# Antibody variants against an MPN domain-containing protein

The target, an MPN domain-containing protein: MNVRIPKDGNGRIEGGLDIARIMRKILLRQNKLHRKKEYFWTIGLSVKNDIEYIELLTIGVLNKNNVDPVEVFNFTVAKKCKRIILCHNHPSGDTTPSLPDKHITQKIKKGAEVLNIELLDHLIICEGKEFSSFAALKLL

The starting antibody Fv, numbered sequentially along each chain: VH: QVQLVQSGAEVKKPGASVKVSCKAFGYTFTGYVIHWVRQAPGQGLEWVGWIVPNFGKTNYAQKFQGRVTMTRDTSISTAYMELSRLRSDDTAVYYCARAKDFFNFFGIWGQGTMVTVSS VL: DIQMTQSPSSVSASVGDRVTIACRASESIYDDLNWYQQRPGKAPQLLIYAATLLKSGVPSRFSGSGSGTDFTLTINSLQPEDFATYYCQQVYTDPQTFGGGTKLEIK

Folding the sequences together gives this model.
Amino acid sequence: MNVRIPKDGNGRIEGGLDIARIMRKILLRQNKLHRKKEYFWTIGLSVKNDIEYIELLTIGVLNKNNVDPVEVFNFTVAKKCKRIILCHNHPSGDTTPSLPDKHITQKIKKGAEVLNIELLDHLIICEGKEFSSFAALKLL
Amino acid sequence: QVQLVQSGAEVKKPGASVKVSCKAFGYTFTGYVIHWVRQAPGQGLEWVGWIVPNFGKTNYAQKFQGRVTMTRDTSISTAYMELSRLRSDDTAVYYCARAKDFFNFFGIWGQGTMVTVSS
Amino acid sequence: DIQMTQSPSSVSASVGDRVTIACRASESIYDDLNWYQQRPGKAPQLLIYAATLLKSGVPSRFSGSGSGTDFTLTINSLQPEDFATYYCQQVYTDPQTFGGGTKLEIK
């Protein structure tokens, strides 16, 4: 499902913090009950690193069985983006990557390599200001 | 304001060790990789390695394997680089730099620490 | 290891000139190439990342081009503060490597 990009989301992206701020705004638009769910998004970037699209792929606990690589890259291919970022939230507020988070990231990375699409990062956000970056943790 | 502040200049004899510190200010220290880069007088830049402050994971250039150890103390937001069995060709300015997450550029550099190795 | 070859090693130019600096990788690094400026006695400062993207706050007279193995930094209309040494850096794979540098001097 395509997610409407916030007004302030059209600026040049220089790092994961910029994406995390935008994605936190999207998360916080949900009511408190719905913020207890895990959401998984993909973000497609232009060659100038502007956000081309934000897509919500799944709602529920993230694992390799509920994230299909074909669905991950559907908008990426359709929009001819060469770069993507993954994002999901941890309702607990602990943004530490889990083992399932690492496994799905590796699966998607392999798919990206086959398609000649660059997986730039996987971000884990929460309602607070904290976030994790797989790239910054050397987990990609 | 985001910055990295390094320890002062060091003069060492061949065979000694040196430990350079790099203290981070104005950002979450554990959220970004710290790289070390050196520059001999009148020469270019040479990558030494990186450390992930959160986990202490490291990767070193092969040239320095066995002689370099990178550590950190997260309670004081400080990274360290120790180089042992110093030689005269280790004379250089040693920089720490913070890497950006997925673009891997070094946007924030320490001021540099001169290490002089002379007999 | 990926070797970065930078040319020329030095260039003399005047204020207002256009200068071009080349950087070549020994194998494809796609667009994982950064450009730095270093003034004497100072730490390097980032100019360009991802081969073509200007870092915020860097003057628009700087531009980067290229992909794969061949890259160029262009400085249009040189200013007095542009006389420095310039380095390219590949960040595609470890060990990360820098070009040998290009010293830009006043003519």
């Amino acid at each position: 499902m395509n997610v409407r990009i916030p007004k302030d989301g059209n600026g040049r992206i220089e790092g994961g913090l910029d994406i995390a701020r935008i994605m936190r705004k999207i998360l916080l638009r949900q009511n408190k009950l719905h913020r207890k769910k895990e959401y998984f998004w993909t973000i497609g970037l232009s060659v100038k690193n502007d956000i081309e699209y934000i897509e919500l792929l799944t709602i529920g606990v993230l694992n390799k069985n509920n994230v299909d690589p074909v669905e991950v890259f559907n908008f990426t291919v359709a929009k001819k983006c060469k770069r993507i970022i993954l994002c999901h939230n941890h309702p607990s507020g602990d943004t530490t990557p889990s083992l399932p988070d690492k496994h799905i990231t590796q699966k998607i990375k392999k798919g990206a390599e086959v398609l000649n699409i660059e997986l730039l990062d996987h971000l884990i956000i929460c309602e607070g200001k904290e976030f994790s970056s797989f790239a910054a943790l050397k987990l990609l | 304001q985001v910055q990295l502040v390094q320890s002062g200049a060091e003069v060492k004899k061949p065979g000694a060790s040196v430990k350079v510190s790099c203290k981070a200010f104005g950002y979450t220290f554990t959220g970004y990789v710290i790289h070390w880069v050196r520059q001999a007088p009148g020469q270019g830049l040479e990558w030494v390695g990186w450390i992930v402050p959160n986990f202490g994971k490291t990767n070193y250039a092969q040239k320095f394997q066995g002689r370099v150890t990178m550590t950190r103390d997260t309670s004081i937001s400080t990274a360290y680089m120790e180089l042992s069995r110093l030689r005269s060709d280790d004379t250089a300015v040693y920089y720490c730099a913070r890497a950006k997450d997925f673009f891997n550029f070094f946007g924030i550099w320490g001021q540099g620490t001169m290490v002089t190795v002379s007999s | 290891d990926i070797q970065m070859t930078q040319s020329p090693s030095s260039v003399s130019a005047s204020v207002g000139d256009r200068v071009t600096i080349a950087c070549r990788a020994s194998e494809s690094i796609y667009d994982d190439l950064n450009w730095y400026q270093q003034r004497p006695g100072k730490a390097p400062q980032l100019l360009i990342y991802a081969a073509t993207l200007l870092k915020s706050g860097v003057p628009s007279r700087f531009s980067g081009s290229g992909s794969g193995t061949d890259f160029t930094l262009t400085i249009n209309s040189l200013q007095p503060e542009d006389f420095a040494t310039y380095y390219c850096q590949q960040v595609y794979t470890d060990p990360q490597t820098f070009g040998g540098g290009t010293k830009l001097e006043i003519k």

All structures and changes in binding here are computed predictions, not laboratory measurements.

## Round 1: heavy Val52Ala

Heavy Val52Ala, in CDR-H2, comes out behind in the prediction. Valine rests against target Leu137 and Lys138, whereas the alanine variant cannot be placed reliably. A lone methyl group is probably too small to cover that patch, and the parent sequence keeps valine.

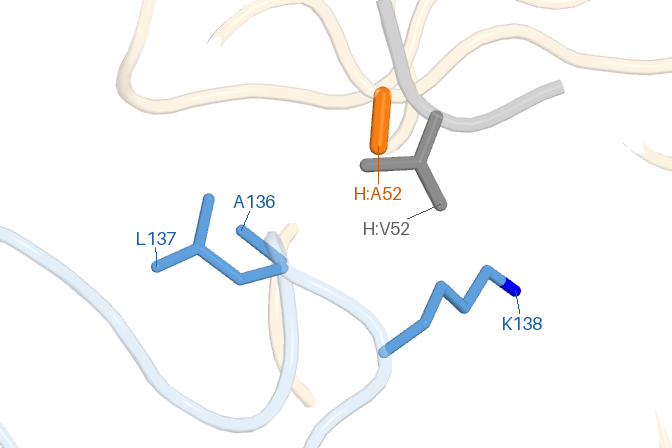
Heavy Val52Ala, with the old side chain gray, the new one orange, and target Ala136, Leu137 and Lys138 blue. Dashes in these pictures mark polar contacts in a single prediction; a bond that most other predictions lack is treated as absent in the text.

## Round 2: heavy Val33Pro

Heavy Val33Pro, in CDR-H1, gives a large predicted gain and enters the parent sequence. Valine touches only target Lys138, while proline also reaches Ala136. The ring may fit this surface more closely or stiffen the loop, apparently outweighing the loss of contacts from heavy Lys100 to target Gly15 and from light Leu53 to target Asn49.

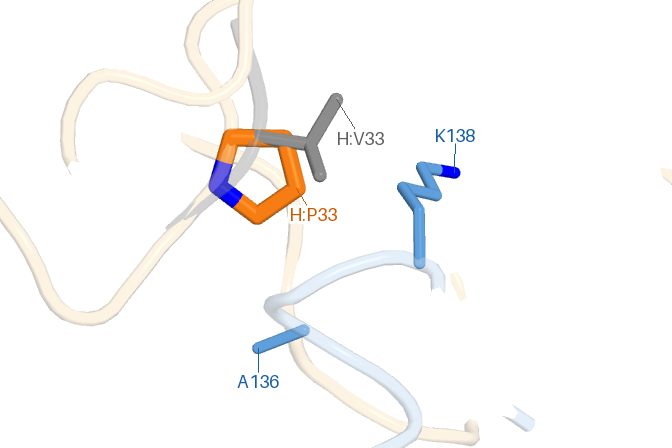
Heavy Val33Pro beside target Ala136 and Lys138.

## Round 3: heavy Phe102Gln

With heavy Phe102Gln, in CDR-H3, the antibody is expected to be a much weaker binder. Phenylalanine lies against target Gly15, Ile85, Leu120 and Asp121, and glutamine yields no dependable model of the complex. A polar amide is presumably a poor partner for the isoleucine and leucine, so phenylalanine stays.

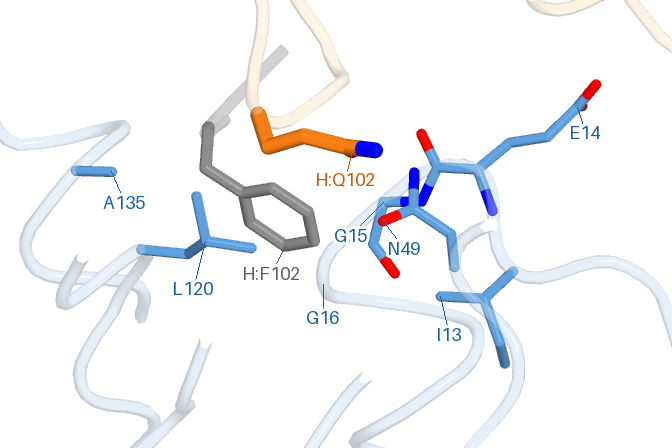
Heavy Phe102Gln, laid onto the parent's pose, near target Gly15, Asn49 and Leu120.

## Round 4: heavy Asp101Ser

Heavy Asp101Ser, in CDR-H3, comes out level in the prediction and is not kept. Both residues touch target Ala136 and hydrogen-bond to the Gly16 backbone. Serine gives up contact with target Gly15 but removes a negative charge near Asp121, and heavy Lys57 gains a hydrogen bond to the target's Lys138 backbone. The charge itself seems dispensable.

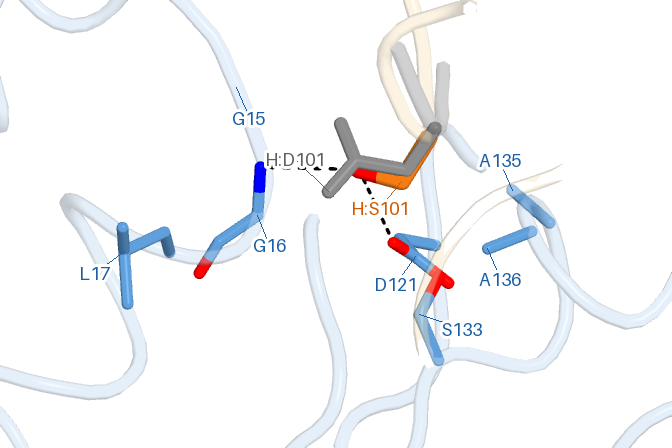
Heavy Asp101Ser among target Gly15, Gly16, Asp121 and Ala136.

## Round 5: heavy Phe102Tyr and light Tyr49Lys

Pairing heavy Phe102Tyr with the framework swap light Tyr49Lys brings a large predicted loss, and neither is retained. In the parent sequence, the phenylalanine covers the target's Ile85 and Leu120, and the tyrosine leans on target Glu14. The variant's placement is too uncertain to interpret, and this round cannot separate the two swaps.

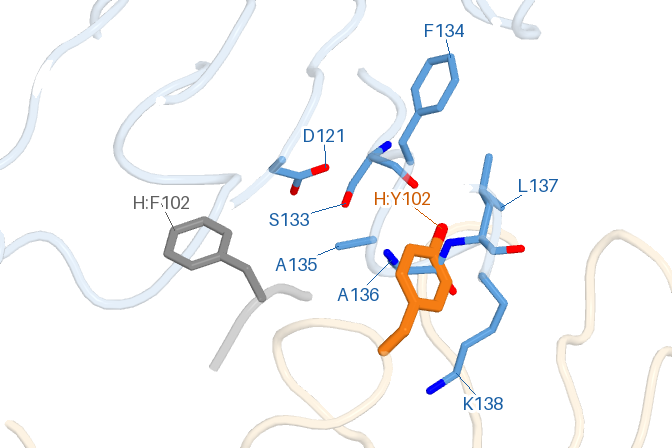
Heavy Phe102Tyr, laid onto the parent's pose, with target Asp121 and Ser133 through Lys138.

## Round 6: heavy Lys100Arg and Phe102His

Heavy Lys100Arg and Phe102His, both in CDR-H3, together fall far behind in the prediction and are dropped. The lysine only grazes target Glu14, while the phenylalanine sits on the hydrophobic patch. That makes the smaller, more polar histidine a suspect, but there is no trustworthy pose to inspect, and arginine may contribute.

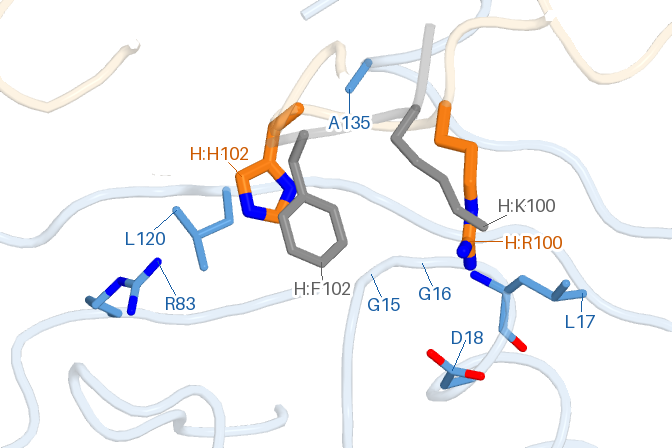
Heavy Phe102His and Lys100Arg near target Gly15, Arg83 and Leu120.

## Round 7: heavy Gly31Tyr and Lys57Val

Heavy Gly31Tyr in CDR-H1 and Lys57Val in CDR-H2 leave predicted binding about the same, so the parent sequence stands. Glycine merely brushes target Ala136. Tyrosine lies against target Glu130 and Phe131 and hydrogen-bonds to the backbones of Lys129 and Phe131, and heavy Tyr32 now meets that phenylalanine too. Valine loses the lysine's faint contact with target Lys138. The contacts do not explain why this larger footprint brings no benefit.

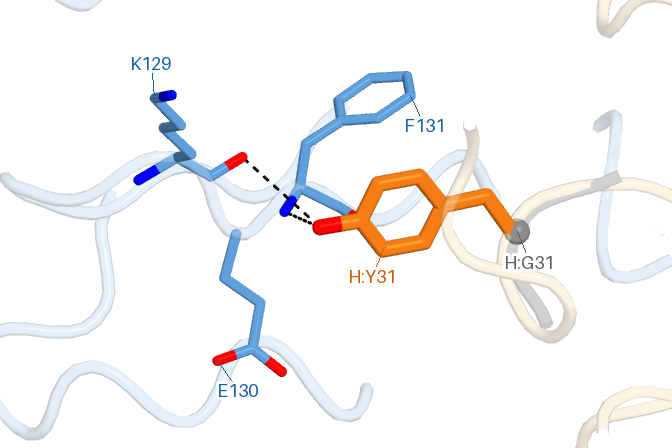
Heavy Gly31Tyr beside target Lys129, Glu130 and Phe131.

## Round 8: heavy Asp101Thr

Heavy Asp101Thr is a predicted loss and is set aside. Threonine touches target Ala135 and Ala136 but lacks aspartate's Gly15 contact and its hydrogen bond to the Gly16 backbone. Since serine keeps that bond and holds level, its loss is the likely cause. New contacts from heavy Phe102 to target Ile13 and Ile19 apparently do not compensate.

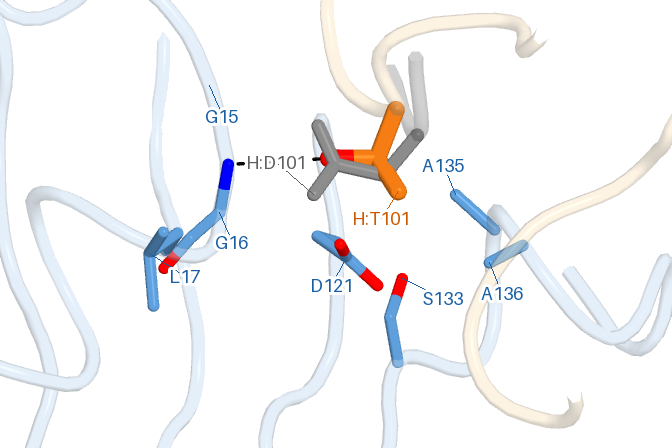
Heavy Asp101Thr with target Gly16, Ala135 and Ala136.

## Round 9: light Asp32Lys

The light Asp32Lys variant, altered in CDR-L1, is expected to be a stronger binder and becomes the parent sequence. Aspartate has no consistent partner, and in the starting design it sits near the similarly charged target Glu118. Lysine forms a salt bridge with that glutamate, which seems to outweigh its proximity to the positive target Arg83. Heavy Phe103 also picks up target Gly15.

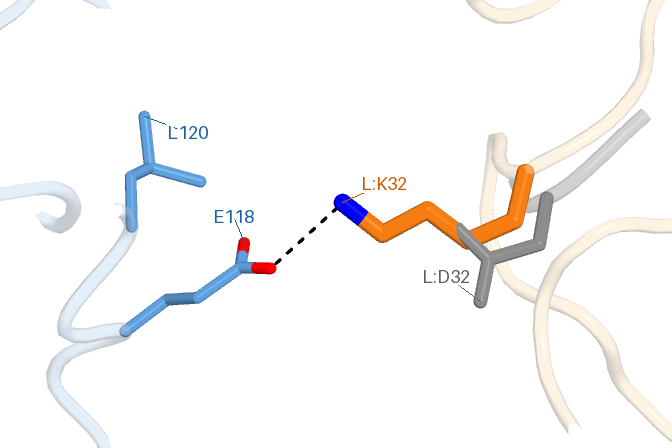
Light Asp32Lys near target Glu118 and Leu120.

## Round 10: heavy Pro33Gln

Heavy Pro33Gln makes little predicted difference, and proline stays. Glutamine keeps the contact with target Lys138 and trades proline's packing against Ala136 for hydrogen bonds to the Ala135 and Ala136 backbones. Light Tyr49 loses a hydrogen bond to the target's Ile13 backbone. Both proline and glutamine reach target Ala136, unlike valine, so that reach may matter more than rigidity.

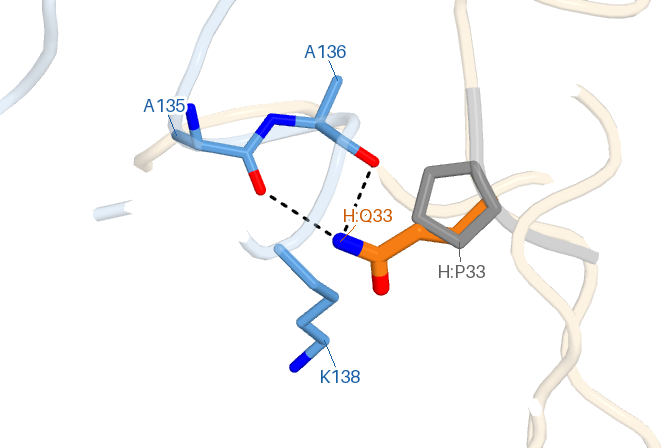
Heavy Pro33Gln beside target Ala135, Ala136 and Lys138.

## Round 11: heavy Phe102Leu and light Ser56Asp

Heavy Phe102Leu with light Ser56Asp, in CDR-L2, comes out behind in the prediction, and both are discarded. Leucine keeps phenylalanine's partners and adds target Gly16, though heavy Asp101 and Phe103 lose target Gly15. The new aspartate retains serine's backbone hydrogen bond to target Glu14 but loses the side-chain one, and puts an acid beside an acid. Either swap could be responsible.

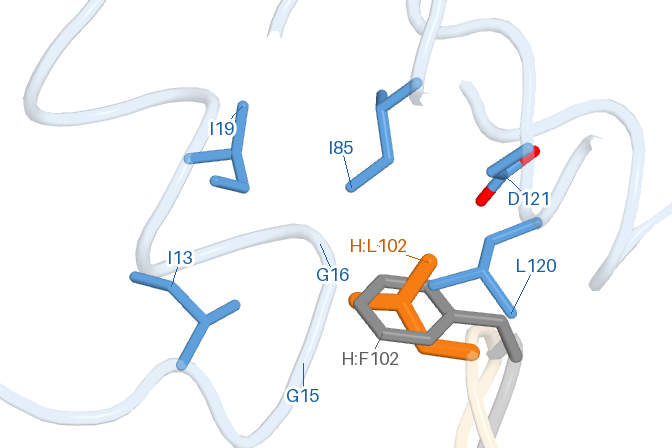
Heavy Phe102Leu among target Gly15, Gly16, Ile85 and Leu120.

## Round 12: heavy Lys100Asn

Heavy Lys100Asn comes out ahead in the prediction and is carried forward. In the current parent sequence, lysine simply rests against target Gly15, whereas asparagine hydrogen-bonds to the Glu14 backbone. A short amide probably suits this loop's main chain better than a long, charged side chain, even though heavy Phe103 loses touch with target Gly15.

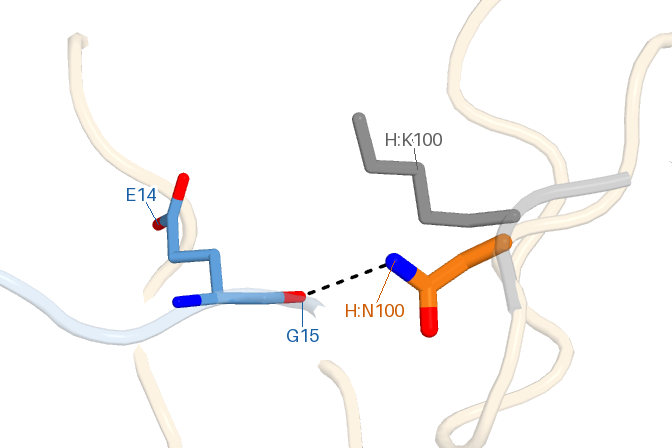
Heavy Lys100Asn beside target Glu14 and Gly15.

## Round 13: heavy Phe102Arg

A large predicted loss follows heavy Phe102Arg, leaving the parent sequence unchanged. Of phenylalanine's partners, arginine keeps only target Leu120, and it brings its positive charge close to target Arg83. Poorer hydrophobic packing and repulsion plausibly act together.

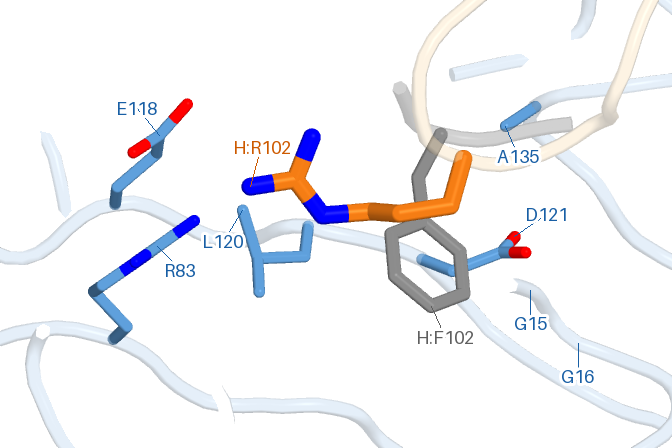
Heavy Phe102Arg near target Arg83, Leu120 and Asp121.

## Round 14: heavy Gly31Thr and Asn54Lys

Heavy Gly31Thr and the CDR-H2 swap Asn54Lys together give a predicted gain, and both join the parent sequence. Where glycine hardly reaches target Ala136, threonine settles against Phe131. Lysine preserves asparagine's contact with target Leu137 and, being longer, also touches and hydrogen-bonds to Thr96. Heavy Asp101 adds a contact with target Ser133. The broader interface may explain the gain, but neither swap can be credited alone.

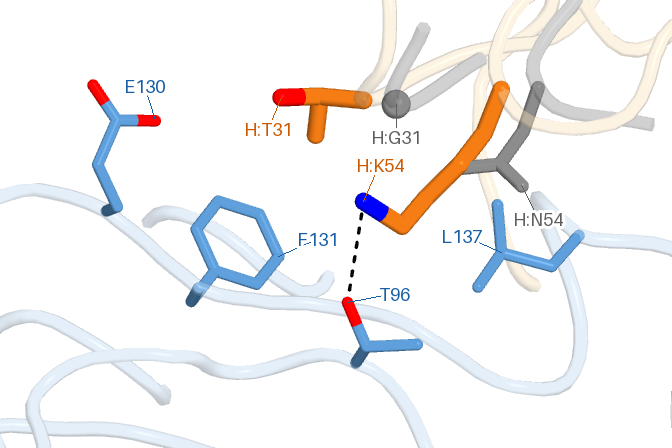
Heavy Asn54Lys and Gly31Thr with target Thr96, Glu130, Phe131 and Leu137.

## Round 15: heavy Phe102Tyr

On its own, heavy Phe102Tyr is expected to bind about as well as the parent sequence, and it is not adopted. The ring keeps most of its partners, adds target Ile19 and hydrogen-bonds to Asn49. Changes elsewhere are mixed: heavy Asn104 gains a hydrogen bond to target Lys138, while light Asp31 loses its salt bridge to target Arg83. This casts suspicion on light Tyr49Lys in round 5, although the parent sequence differs.

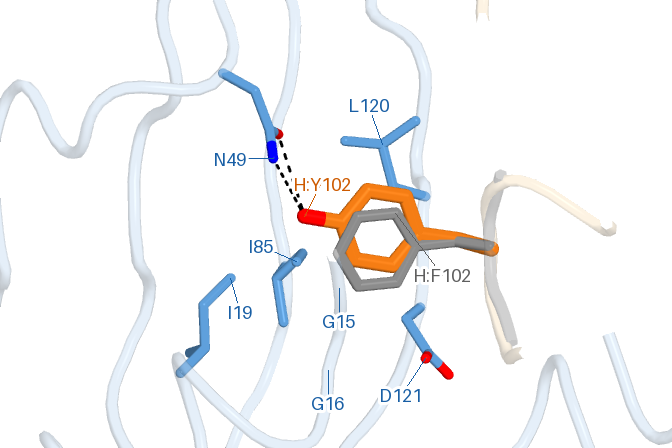
Heavy Phe102Tyr among target Ile19, Asn49, Ile85 and Leu120.

## Round 16: heavy Phe55Tyr and Lys57Glu

Heavy Phe55Tyr and Lys57Glu, both in CDR-H2, finish level in the prediction and are not kept. Tyrosine holds on to target Leu137 but not Leu139. Glutamate only skims target Leu137 and Lys138, losing lysine's hydrogen bond to the latter's backbone. Those lost contacts appear to be of secondary importance.

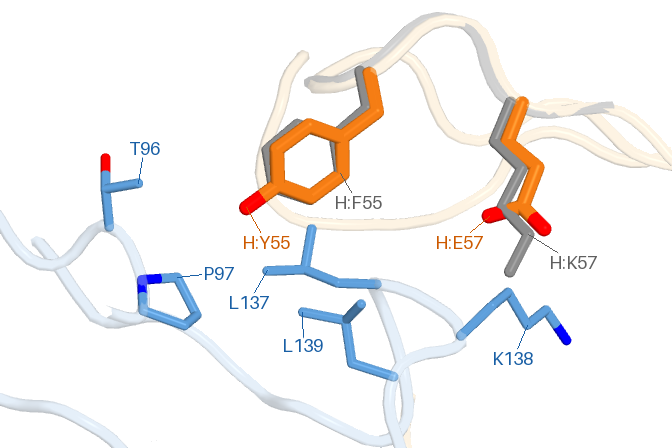
Heavy Phe55Tyr and Lys57Glu near target Leu137, Lys138 and Leu139.

## The resulting design and what this target wants

The best design, from round 14, carries heavy Gly31Thr, Val33Pro, Asn54Lys and Lys100Asn plus light Asp32Lys. It is expected to be a much stronger binder than the start, and its interface is modelled with confidence.

Its sequence: VH: QVQLVQSGAEVKKPGASVKVSCKAFGYTFTTYPIHWVRQAPGQGLEWVGWIVPKFGKTNYAQKFQGRVTMTRDTSISTAYMELSRLRSDDTAVYYCARANDFFNFFGIWGQGTMVTVSS VL: DIQMTQSPSSVSASVGDRVTIACRASESIYDKLNWYQQRPGKAPQLLIYAATLLKSGVPSRFSGSGSGTDFTLTINSLQPEDFATYYCQQVYTDPQTFGGGTKLEIK

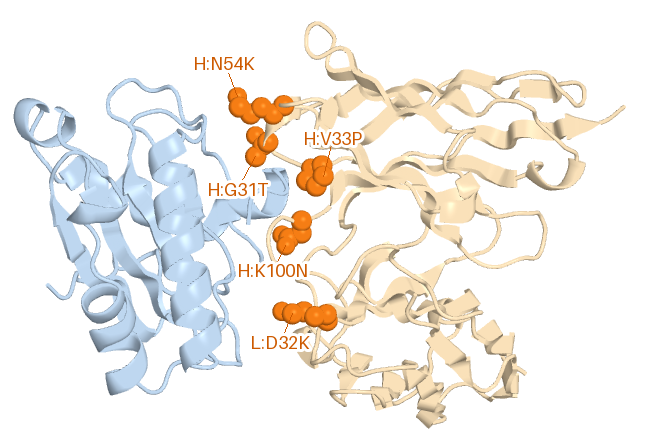
The whole final complex, with the target pale blue, the antibody pale orange, and side chains that differ from the start as orange spheres.

In CDR-H3, the predictions favor phenylalanine or tyrosine at heavy 102, over target Ile85 and Leu120. Beside it they favor short polar side chains that hydrogen-bond to the target backbone: asparagine at heavy 100 for target Glu14, and aspartate or serine at heavy 101 for target Gly16.

Along target Ala136 to Lys138, they favor proline or glutamine at heavy 33 and valine at heavy 52, flanked by heavy Thr31 and Lys54, which are supported only as a pair. Light 32 does better as a lysine facing target Glu118.

The predictions argue against glutamine or arginine at heavy 102, threonine at heavy 101 and alanine at heavy 52. Histidine and leucine at heavy 102 lose only in paired swaps, as do light Tyr49Lys and Ser56Asp, so their individual costs are uncertain. The cautious choice is to keep heavy Phe102 and leave light Tyr49 and Ser56 in place around target Glu14.